# Nanobody substitutions against an RlpA-like protein

The target is an RlpA-like protein double-psi beta-barrel domain-containing protein from Hymenoscyphus.

Target sequence: MQFPECILATLALSLPLASAFSGKATFYEPNGLGSCGQQLTADSGTVALSRSHDGNCGRTVRVNLNGRSVTAKVADACSGCVSDGIDLTKSKFLELGGNTGTASLSVSWDFV

Starting nanobody, numbered sequentially along the chain: EVQLVESGGGLVQAGGSLRLSCVASGITLSGRILAWYRQPPGNERDWVATIRPRGTYYADSVKGRFTVSRDNAKNTLYLQMNSLEPEDTATYYCWDNREDIWGQGTLVTVSS

Modelled complex:
């Protein structure tokens, strides 16, 4: 005697955690000591965050645009950035799809 | 109404100098990330120089010849261009990071 298994179809409401930030990404070419104490260059693979994100030295962000994704380590402060704007070292900005004629990219990003 | 208005372009002989101005209205330039871009005739726009609260940055092609500065009292961004070459011929645009706005441009023509 077999019981048919009554599989209750649970409606899985997968609500994404809204932890991603949205902002403008610009590039810069650091040459010297960053605000996190590391010597930086345009090829350091790092990011500068606005003052609203102070205290995140050493953390890694993932930056997304149009199916591309790059990671960058927080190593500097961007005193001219506002809200969730970020400033990438030039190498990371190019990797994400920018060029030297691109003033900014509209990105999403989060800490990983 | 937020506007950026460039001026100071014109015809100059190679080796000459010009100073471009970008006057802002509806925003205050102090503390912002501001940049100059140029678009040579028939070519893509390219980055020239950026001023940030903590420093200035230049494309390799203009380093040592161009100087970006700002006068907060006059709400004006400047580009001092020295030792001009024919390849500097372009329409020059100022750009504000925060509002993501451009000026209308000012034409610089450098004759040989």
């Amino acid at each position: 005697m077999q019981f048919p298994e009554c599989i209750l179809a649970t409606l899985a409401l997968s609500l994404p955690l809204a932890s991603a930030f949205s902002g403008k990404a610009t590039f810069y070419e650091p040459n010297g000591l960053g605000s996190c104490g590391q010597q930086l260059t345009a090829d350091s693979g790092t990011v500068a965050l606005s003052r609203s994100h102070d205290g995140n030295c050493g953390r890694t962000v993932r930056v997304n645009l149009n199916g591309r994704s790059v990671t960058a380590k927080v190593a500097d402060a961007c005193s001219g950035c506002v809200s969730d704007g970020i400033d990438l070292t030039k190498s990371k900005f190019l990797e994400l799809g920018g060029n030297t004629g691109t003033a900014s990219l509209s990105v999403s990003w989060d800490f990983v | 109404e937020v506007q950026l208005v460039e001026s100071g372009g014109g015809l100059v002989q190679a080796g000459g100098s010009l100073r471009l101005s970008c006057v802002a209205s509806g925003i205050t330039l102090s503390g912002r990330i501001l940049a100059w871009y140029r678009q040579p005739p028939g070519n893509e726009r390219d980055w020239v120089a950026t001023i940030r609260p903590r420093g200035t940055y230049y494309a390799d092609s203009v380093k040592g010849r161009f100087t970006v500065s700002r006068d907060n009292a006059k709400n004006t961004l400047y580009l001092q261009m020295n030792s001009l070459e024919p390849e500097d011929t372009a329409t020059y645009y100022c750009w504000d990071n925060r509002e993501d706005i451009w000026g209308q441009g000012t034409l610089v023509t450098v004759s040989s």

All structures and binding changes here are computed predictions, not measurements.

## Round 1: G31->T, P53->Q, W95->N

Do G31->T, P53->Q and W95->N strengthen the nanobody's predicted hold on the target? No, predicted binding gets far weaker, with no reliable placement of the nanobody. In the starting design, G31 grazes target S79 and G80, P53 rests on target G80, and W95 covers target A103. Losing two rings may cost packing, but the three effects cannot be separated.

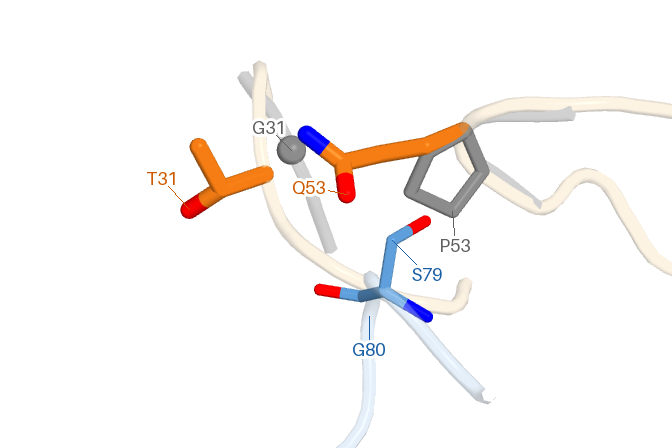
P53->Q and G31->T are overlaid on the earlier pose near target S79 and G80, with old side chains gray, new ones orange and target residues blue. Throughout, dashed lines are the polar contacts of just the one model drawn; the description keeps to bonds found in a majority of the models.

## Round 2: R98->E

Does modelled binding survive R98->E intact? Yes, it is essentially unchanged, and the starting design remains the running best. Both side chains lie against target V82, which suggests that this CDR3 contact depends on their carbon stems more than their charge.

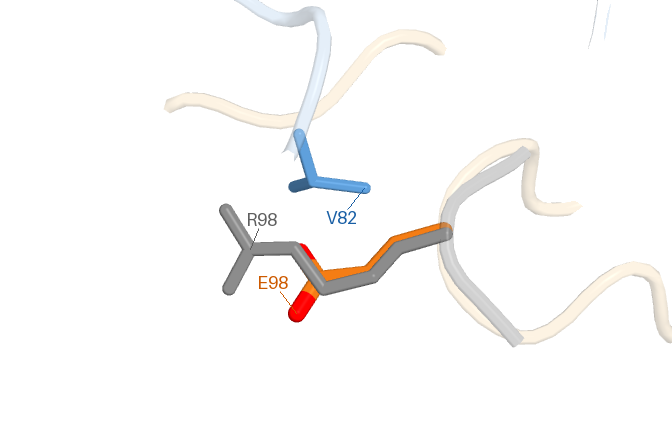
R98->E is shown beside target V82.

## Round 3: P53->R, N97->F, D100->K

Do P53->R, N97->F and D100->K reduce predicted binding? Yes, sharply, and the binding pose becomes uncertain. The substitutions replace the proline on target G80, enlarge a residue that skims target T26, and reverse the charge that pairs with target K24. Repulsion between the two lysines is one possible cause.

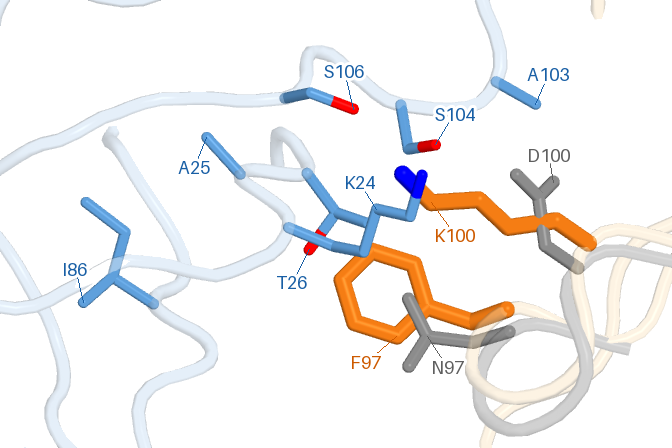
N97->F and D100->K are overlaid on the earlier pose near target K24, T26 and S104.

## Round 4: G31->S, P53->M, Y57->K

Do G31->S, P53->M and Y57->K tighten the modelled grip? No, it loosens greatly, and no dependable pose emerges. Besides the small change at 31, flexible chains replace the CDR2 rings that sit on target G80 and E29. Lysine could in principle pair with E29, but nothing here shows that it does.

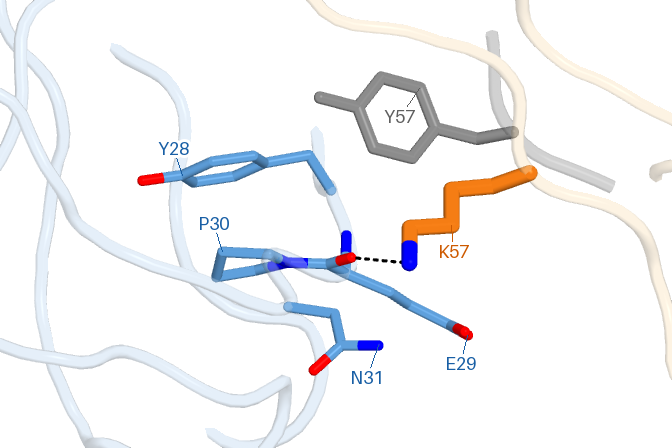
Y57->K is shown with target Y28, E29 and P30.

## Round 5: I33->V, N97->D, R98->K

Does predicted binding survive I33->V, N97->D and R98->K? No, it weakens severely, leaving the pose in doubt. Valine shortens the CDR1 side chain on target G80, aspartate adds charge near target T26, and lysine keeps the positive charge beside target V82. Each looks mild, and the contacts do not reveal which matters.

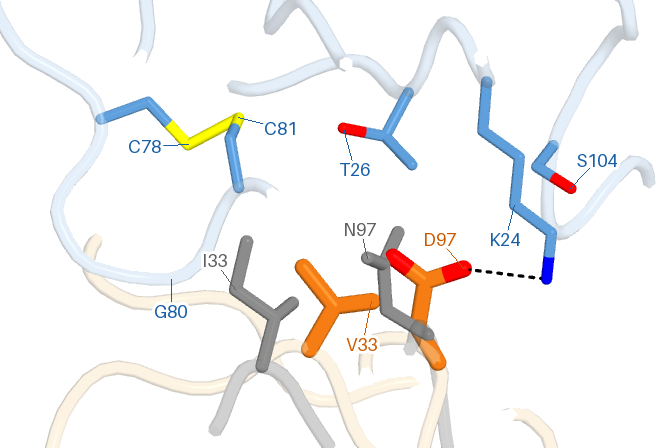
N97->D and I33->V are shown near target K24, T26 and G80.

## Round 6: I33->K, R52->Y, R98->E

Do I33->K, R52->Y and R98->E lower expected binding? No, they raise it, and all three enter the running best.

Before, binder R52 forms a salt bridge with target D87 and a hydrogen bond to the backbone of target F27. Now K33 supplies the salt bridge, hydrogen-bonds to target T26 and keeps the packing on target G80 that isoleucine provided. Y52 also hydrogen-bonds to D87, giving that carboxylate two partners, while E98 stays on target V82. Since R98->E alone changes little, the gain probably involves 33 and 52, though neither is isolated.

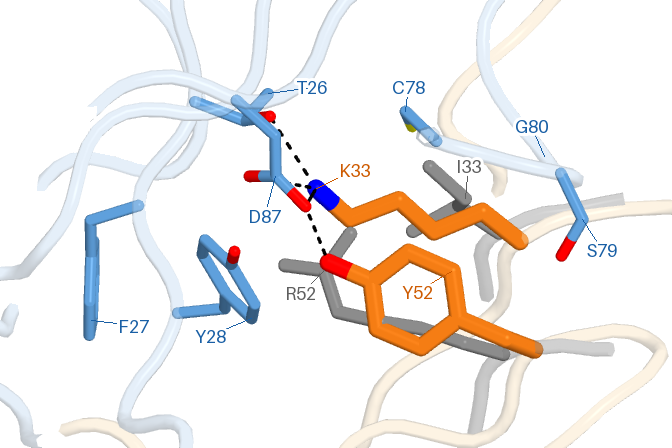
R52->Y and I33->K are shown with target T26, F27, G80 and D87.

## Round 7: Y57->E, N97->Q, E98->R

Do Y57->E, N97->Q and E98->R strengthen computed binding? No, it falls far below the running best, without a trustworthy pose. In the running best, Y57 lies across target Y28, E29 and P30, so glutamate would remove that aromatic cover and put acid beside acid. This is a plausible cause, but the lightly engaged 97 and the charge at 98 change too.

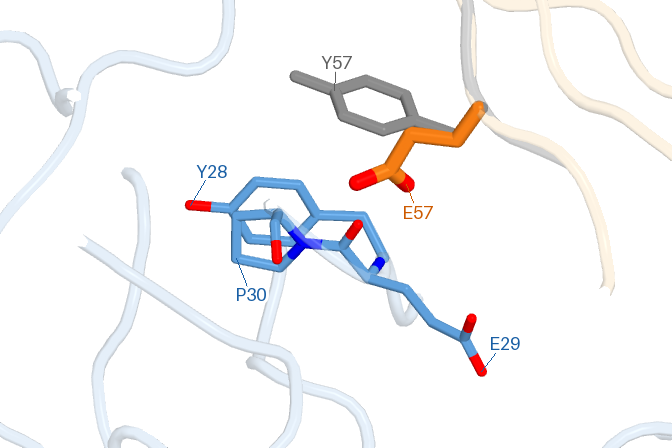
Y57->E is overlaid on the earlier pose beside target Y28, E29 and P30.

## Round 8: G31->D, Y52->F, Y57->G

Does the predicted hold survive G31->D, Y52->F and Y57->G? No, it weakens. F52 packs against target Y28 but lacks the hydroxyl that bonds to target D87. Neither D31 nor G57 keeps a stable contact, so the cover over target Y28 to P30 is gone from position 57. Binder K33 gains a hydrogen bond to the target F27 backbone but leaves G80, and binder P53 leaves target S79. Any of these losses may contribute.

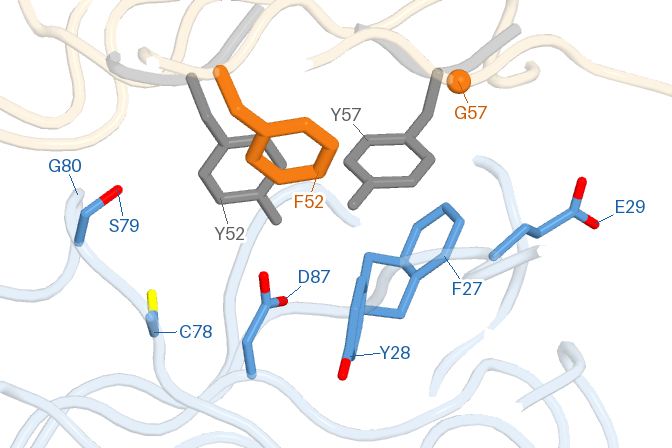
Y52->F and Y57->G are shown with target Y28, E29 and D87.

## Round 9: P53->G

Does P53->G reduce modelled binding? Yes, by a large margin. Proline packs on target S79 and G80, whereas glycine offers a backbone hydrogen bond to S79. Binder K33 also gains a bond to the target F27 backbone. These additions apparently cannot replace the ring's close fit or its stiffening of CDR2.

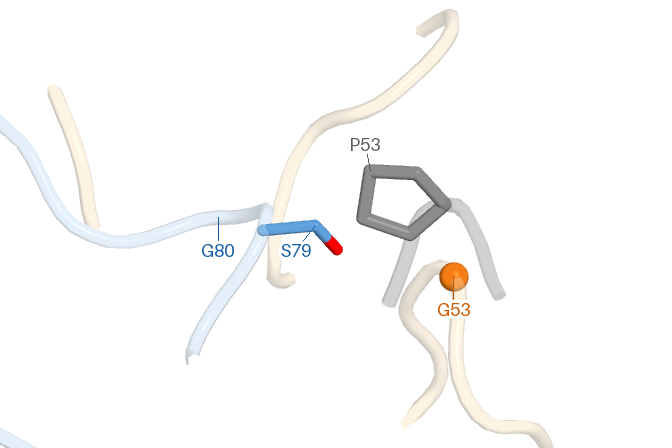
P53->G is shown beside target S79 and G80.

## Round 10: P53->L, R54->V, D100->W

Do P53->L, R54->V and D100->W improve predicted binding? No, it drops steeply, and the nanobody has no convincing position. In the running best, R54 only brushes target S79, and D100 only brushes target K24 and S104. Larger or greasier replacements may fit poorly there, though losing proline from target S79 and G80 could be enough.

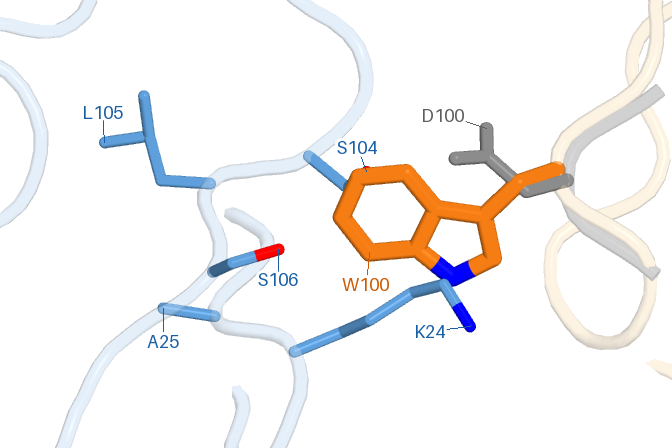
D100->W is overlaid on the earlier pose near target K24 and S104.

## Round 11: G55->R

Does expected binding survive G55->R intact? Yes, and it improves greatly, so R55 joins the running best. Glycine has no lasting contact here, while arginine reaches target D76 and forms a salt bridge. That acid pairs with binder R54 in the starting design, a link absent from the round 6 design. Giving it a partner again likely explains the gain.

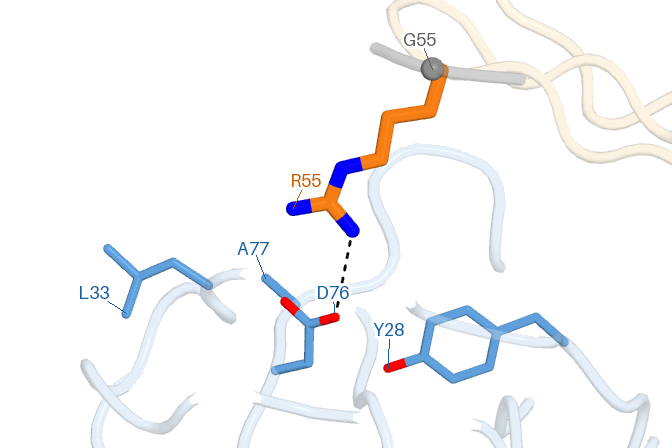
G55->R is shown with target Y28, L33 and D76.

## Round 12: K33->Y

Does K33->Y reduce predicted binding? Yes, drastically, and no credible pose remains. K33 hydrogen-bonds to target T26, packs on target G80 and pairs with target D87. Tyrosine cannot form that salt bridge, and its broad ring may not fit where the slender lysine does.

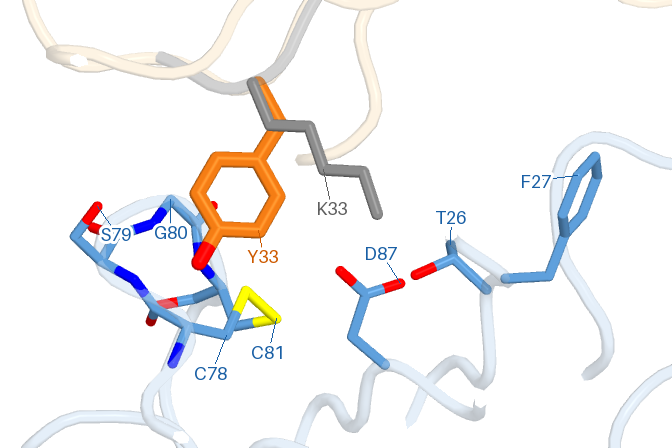
K33->Y is overlaid on the earlier pose among target T26, G80 and D87.

## Round 13: N97->I

Does N97->I strengthen the modelled hold? No, it becomes far weaker, with the pose unresolved. Asparagine makes only glancing contact with target T26, G80 and C81, which does not explain so large a loss. Isoleucine's branching next to the backbone may disturb the shape of CDR3.

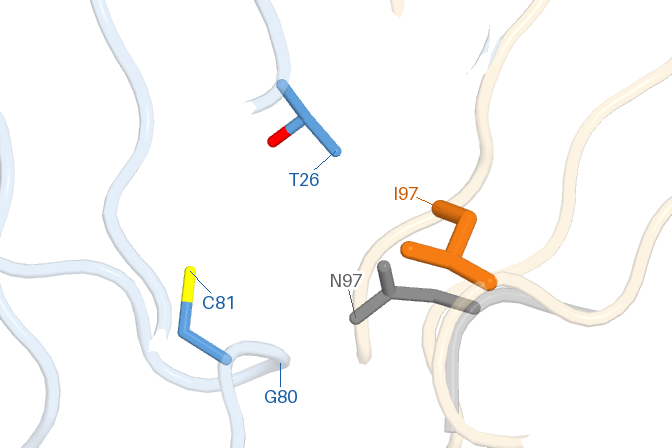
N97->I is overlaid on the earlier pose near target T26, G80 and C81.

## Round 14: Y58->H

Does computed binding survive Y58->H? Yes, it stays about level, and the running best keeps Y58. Either ring just grazes target E29, suggesting that this CDR2 position contributes little directly.

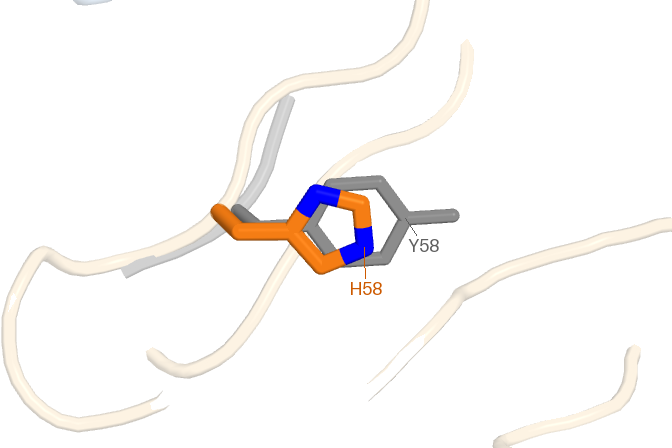
Y58->H is shown with no target residue near enough to draw.

## Round 15: P53->T

Does P53->T lessen predicted binding? Yes, heavily. Proline's packing on target S79 fades to a light touch. Elsewhere, binder K33 bonds to the target F27 backbone, W47 packs on target T100, and N97 bonds to target K24. As with glycine, new contacts fail to compensate, pointing again to proline's fit or rigidity.

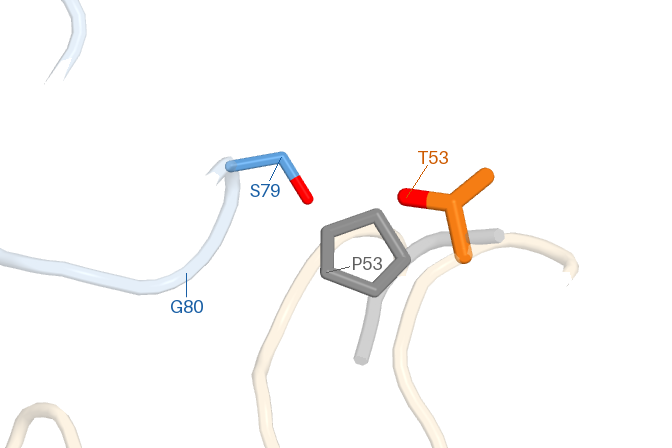
P53->T is shown beside target S79 and G80.

## Round 16: R55->F

Does R55->F strengthen expected binding? No, it gets far weaker. The salt bridge to target D76 disappears, and phenylalanine finds no stable contact. Together with the glycine result, this suggests that position 55 needs positive charge and reach, and that bulk cannot stand in for them.

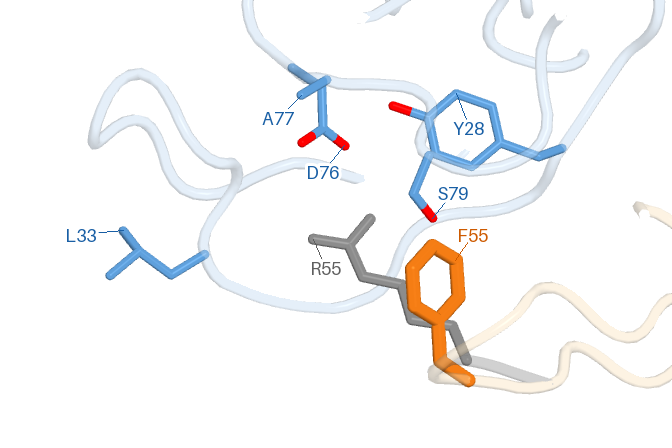
R55->F is shown with target Y28, L33 and D76.

## Round 17: W95->F

Does modelled binding come through W95->F intact? No, it weakens greatly. Both rings pack on target A103, so the contacts alone do not account for the drop. Tryptophan's larger surface may fill the space better or support the surrounding CDR3.

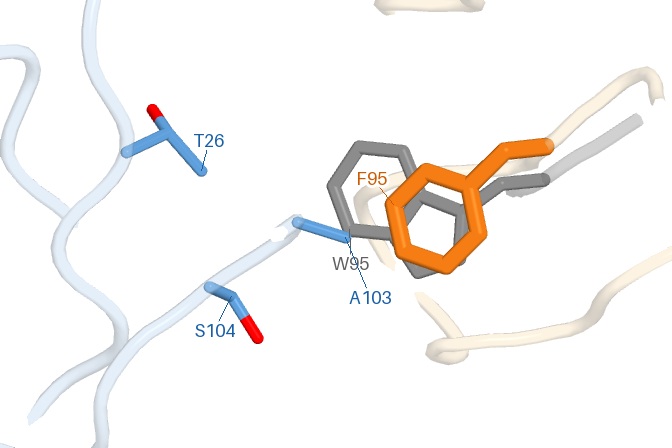
W95->F is shown with target T26, A103 and S104.

## Round 18: D100->P

Does D100->P reduce predicted binding? Yes, markedly, and the pose can no longer be trusted. In the running best, D100 packs against target K24 and forms a salt bridge with it. Proline removes the charge and restricts the backbone, and either change could be responsible.

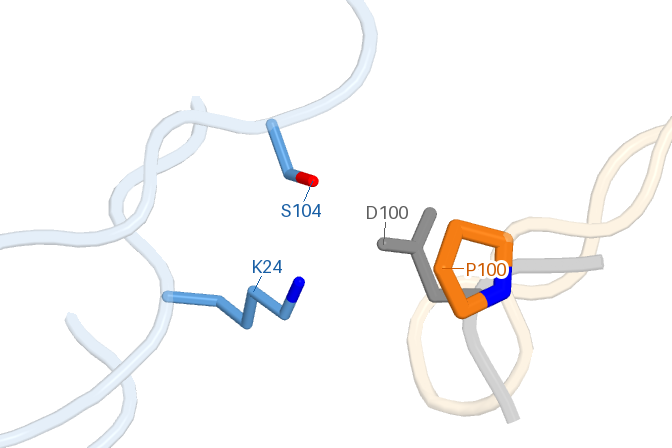
D100->P is overlaid on the earlier pose near target K24 and S104.

## Round 19: N97->Y

Does N97->Y strengthen the predicted hold? Yes, and Y97 enters the running best. Where asparagine skims the surface, tyrosine packs on target K24, T26, C81 and V82. It also hydrogen-bonds to the V82 backbone and, through its own backbone, to K24. Binder E98 gains a backbone bond to K24 as well, and P53 settles onto target G80. A flat ring with a polar tip seems to suit this site in a way isoleucine does not.

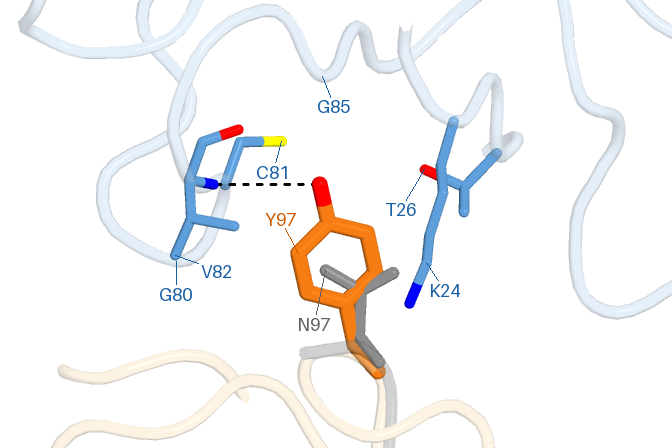
N97->Y is shown with target K24, T26, C81 and V82.

## What the predictions favor

The best design overall carries I33->K, R52->Y, G55->R, N97->Y and R98->E. It has a confidently modelled interface and is predicted to bind far better than the start.

Final sequence: EVQLVESGGGLVQAGGSLRLSCVASGITLSGRKLAWYRQPPGNERDWVATIYPRRTYYADSVKGRFTVSRDNAKNTLYLQMNSLEPEDTATYYCWDYEEDIWGQGTLVTVSS

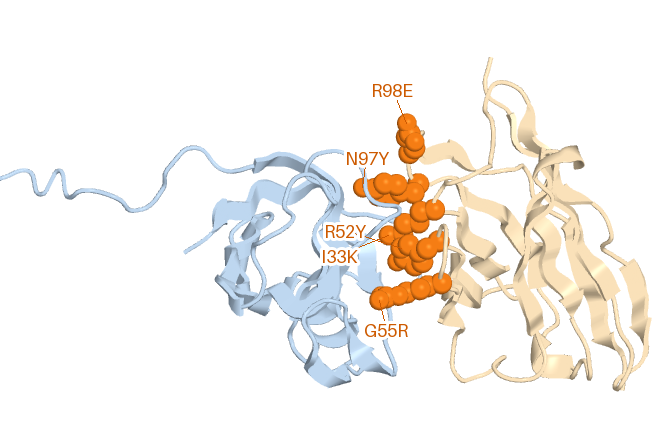
The final complex shows the target in pale blue and the binder in pale orange, with side chains that differ from the start as orange spheres.

The predictions favor partners for two target acids: lysine at binder 33 and tyrosine at 52 for D87, and arginine at 55 for D76. They also favor rings on the neighboring surfaces: P53 on target S79 and G80, W95 on target A103 and S104, and Y97 spanning target K24, T26, C81 and V82. Y57 on target Y28 to P30 looks worth keeping, although it only changes alongside other residues.

The framework contributes too, but is never varied. Binder Y37 and W102 pack on target A103, D46 and W47 hydrogen-bond to target T100, and R45 bonds to the target G101 backbone. Binder D60 sits near target E29, a like-charge pairing that remains untested.

Position 58 tolerates histidine, and 98 accepts either arginine or glutamate in the starting design. The predictions argue against replacing P53, shrinking W95, swapping K33 or R55 for aromatic rings, and placing isoleucine at 97 or proline at 100.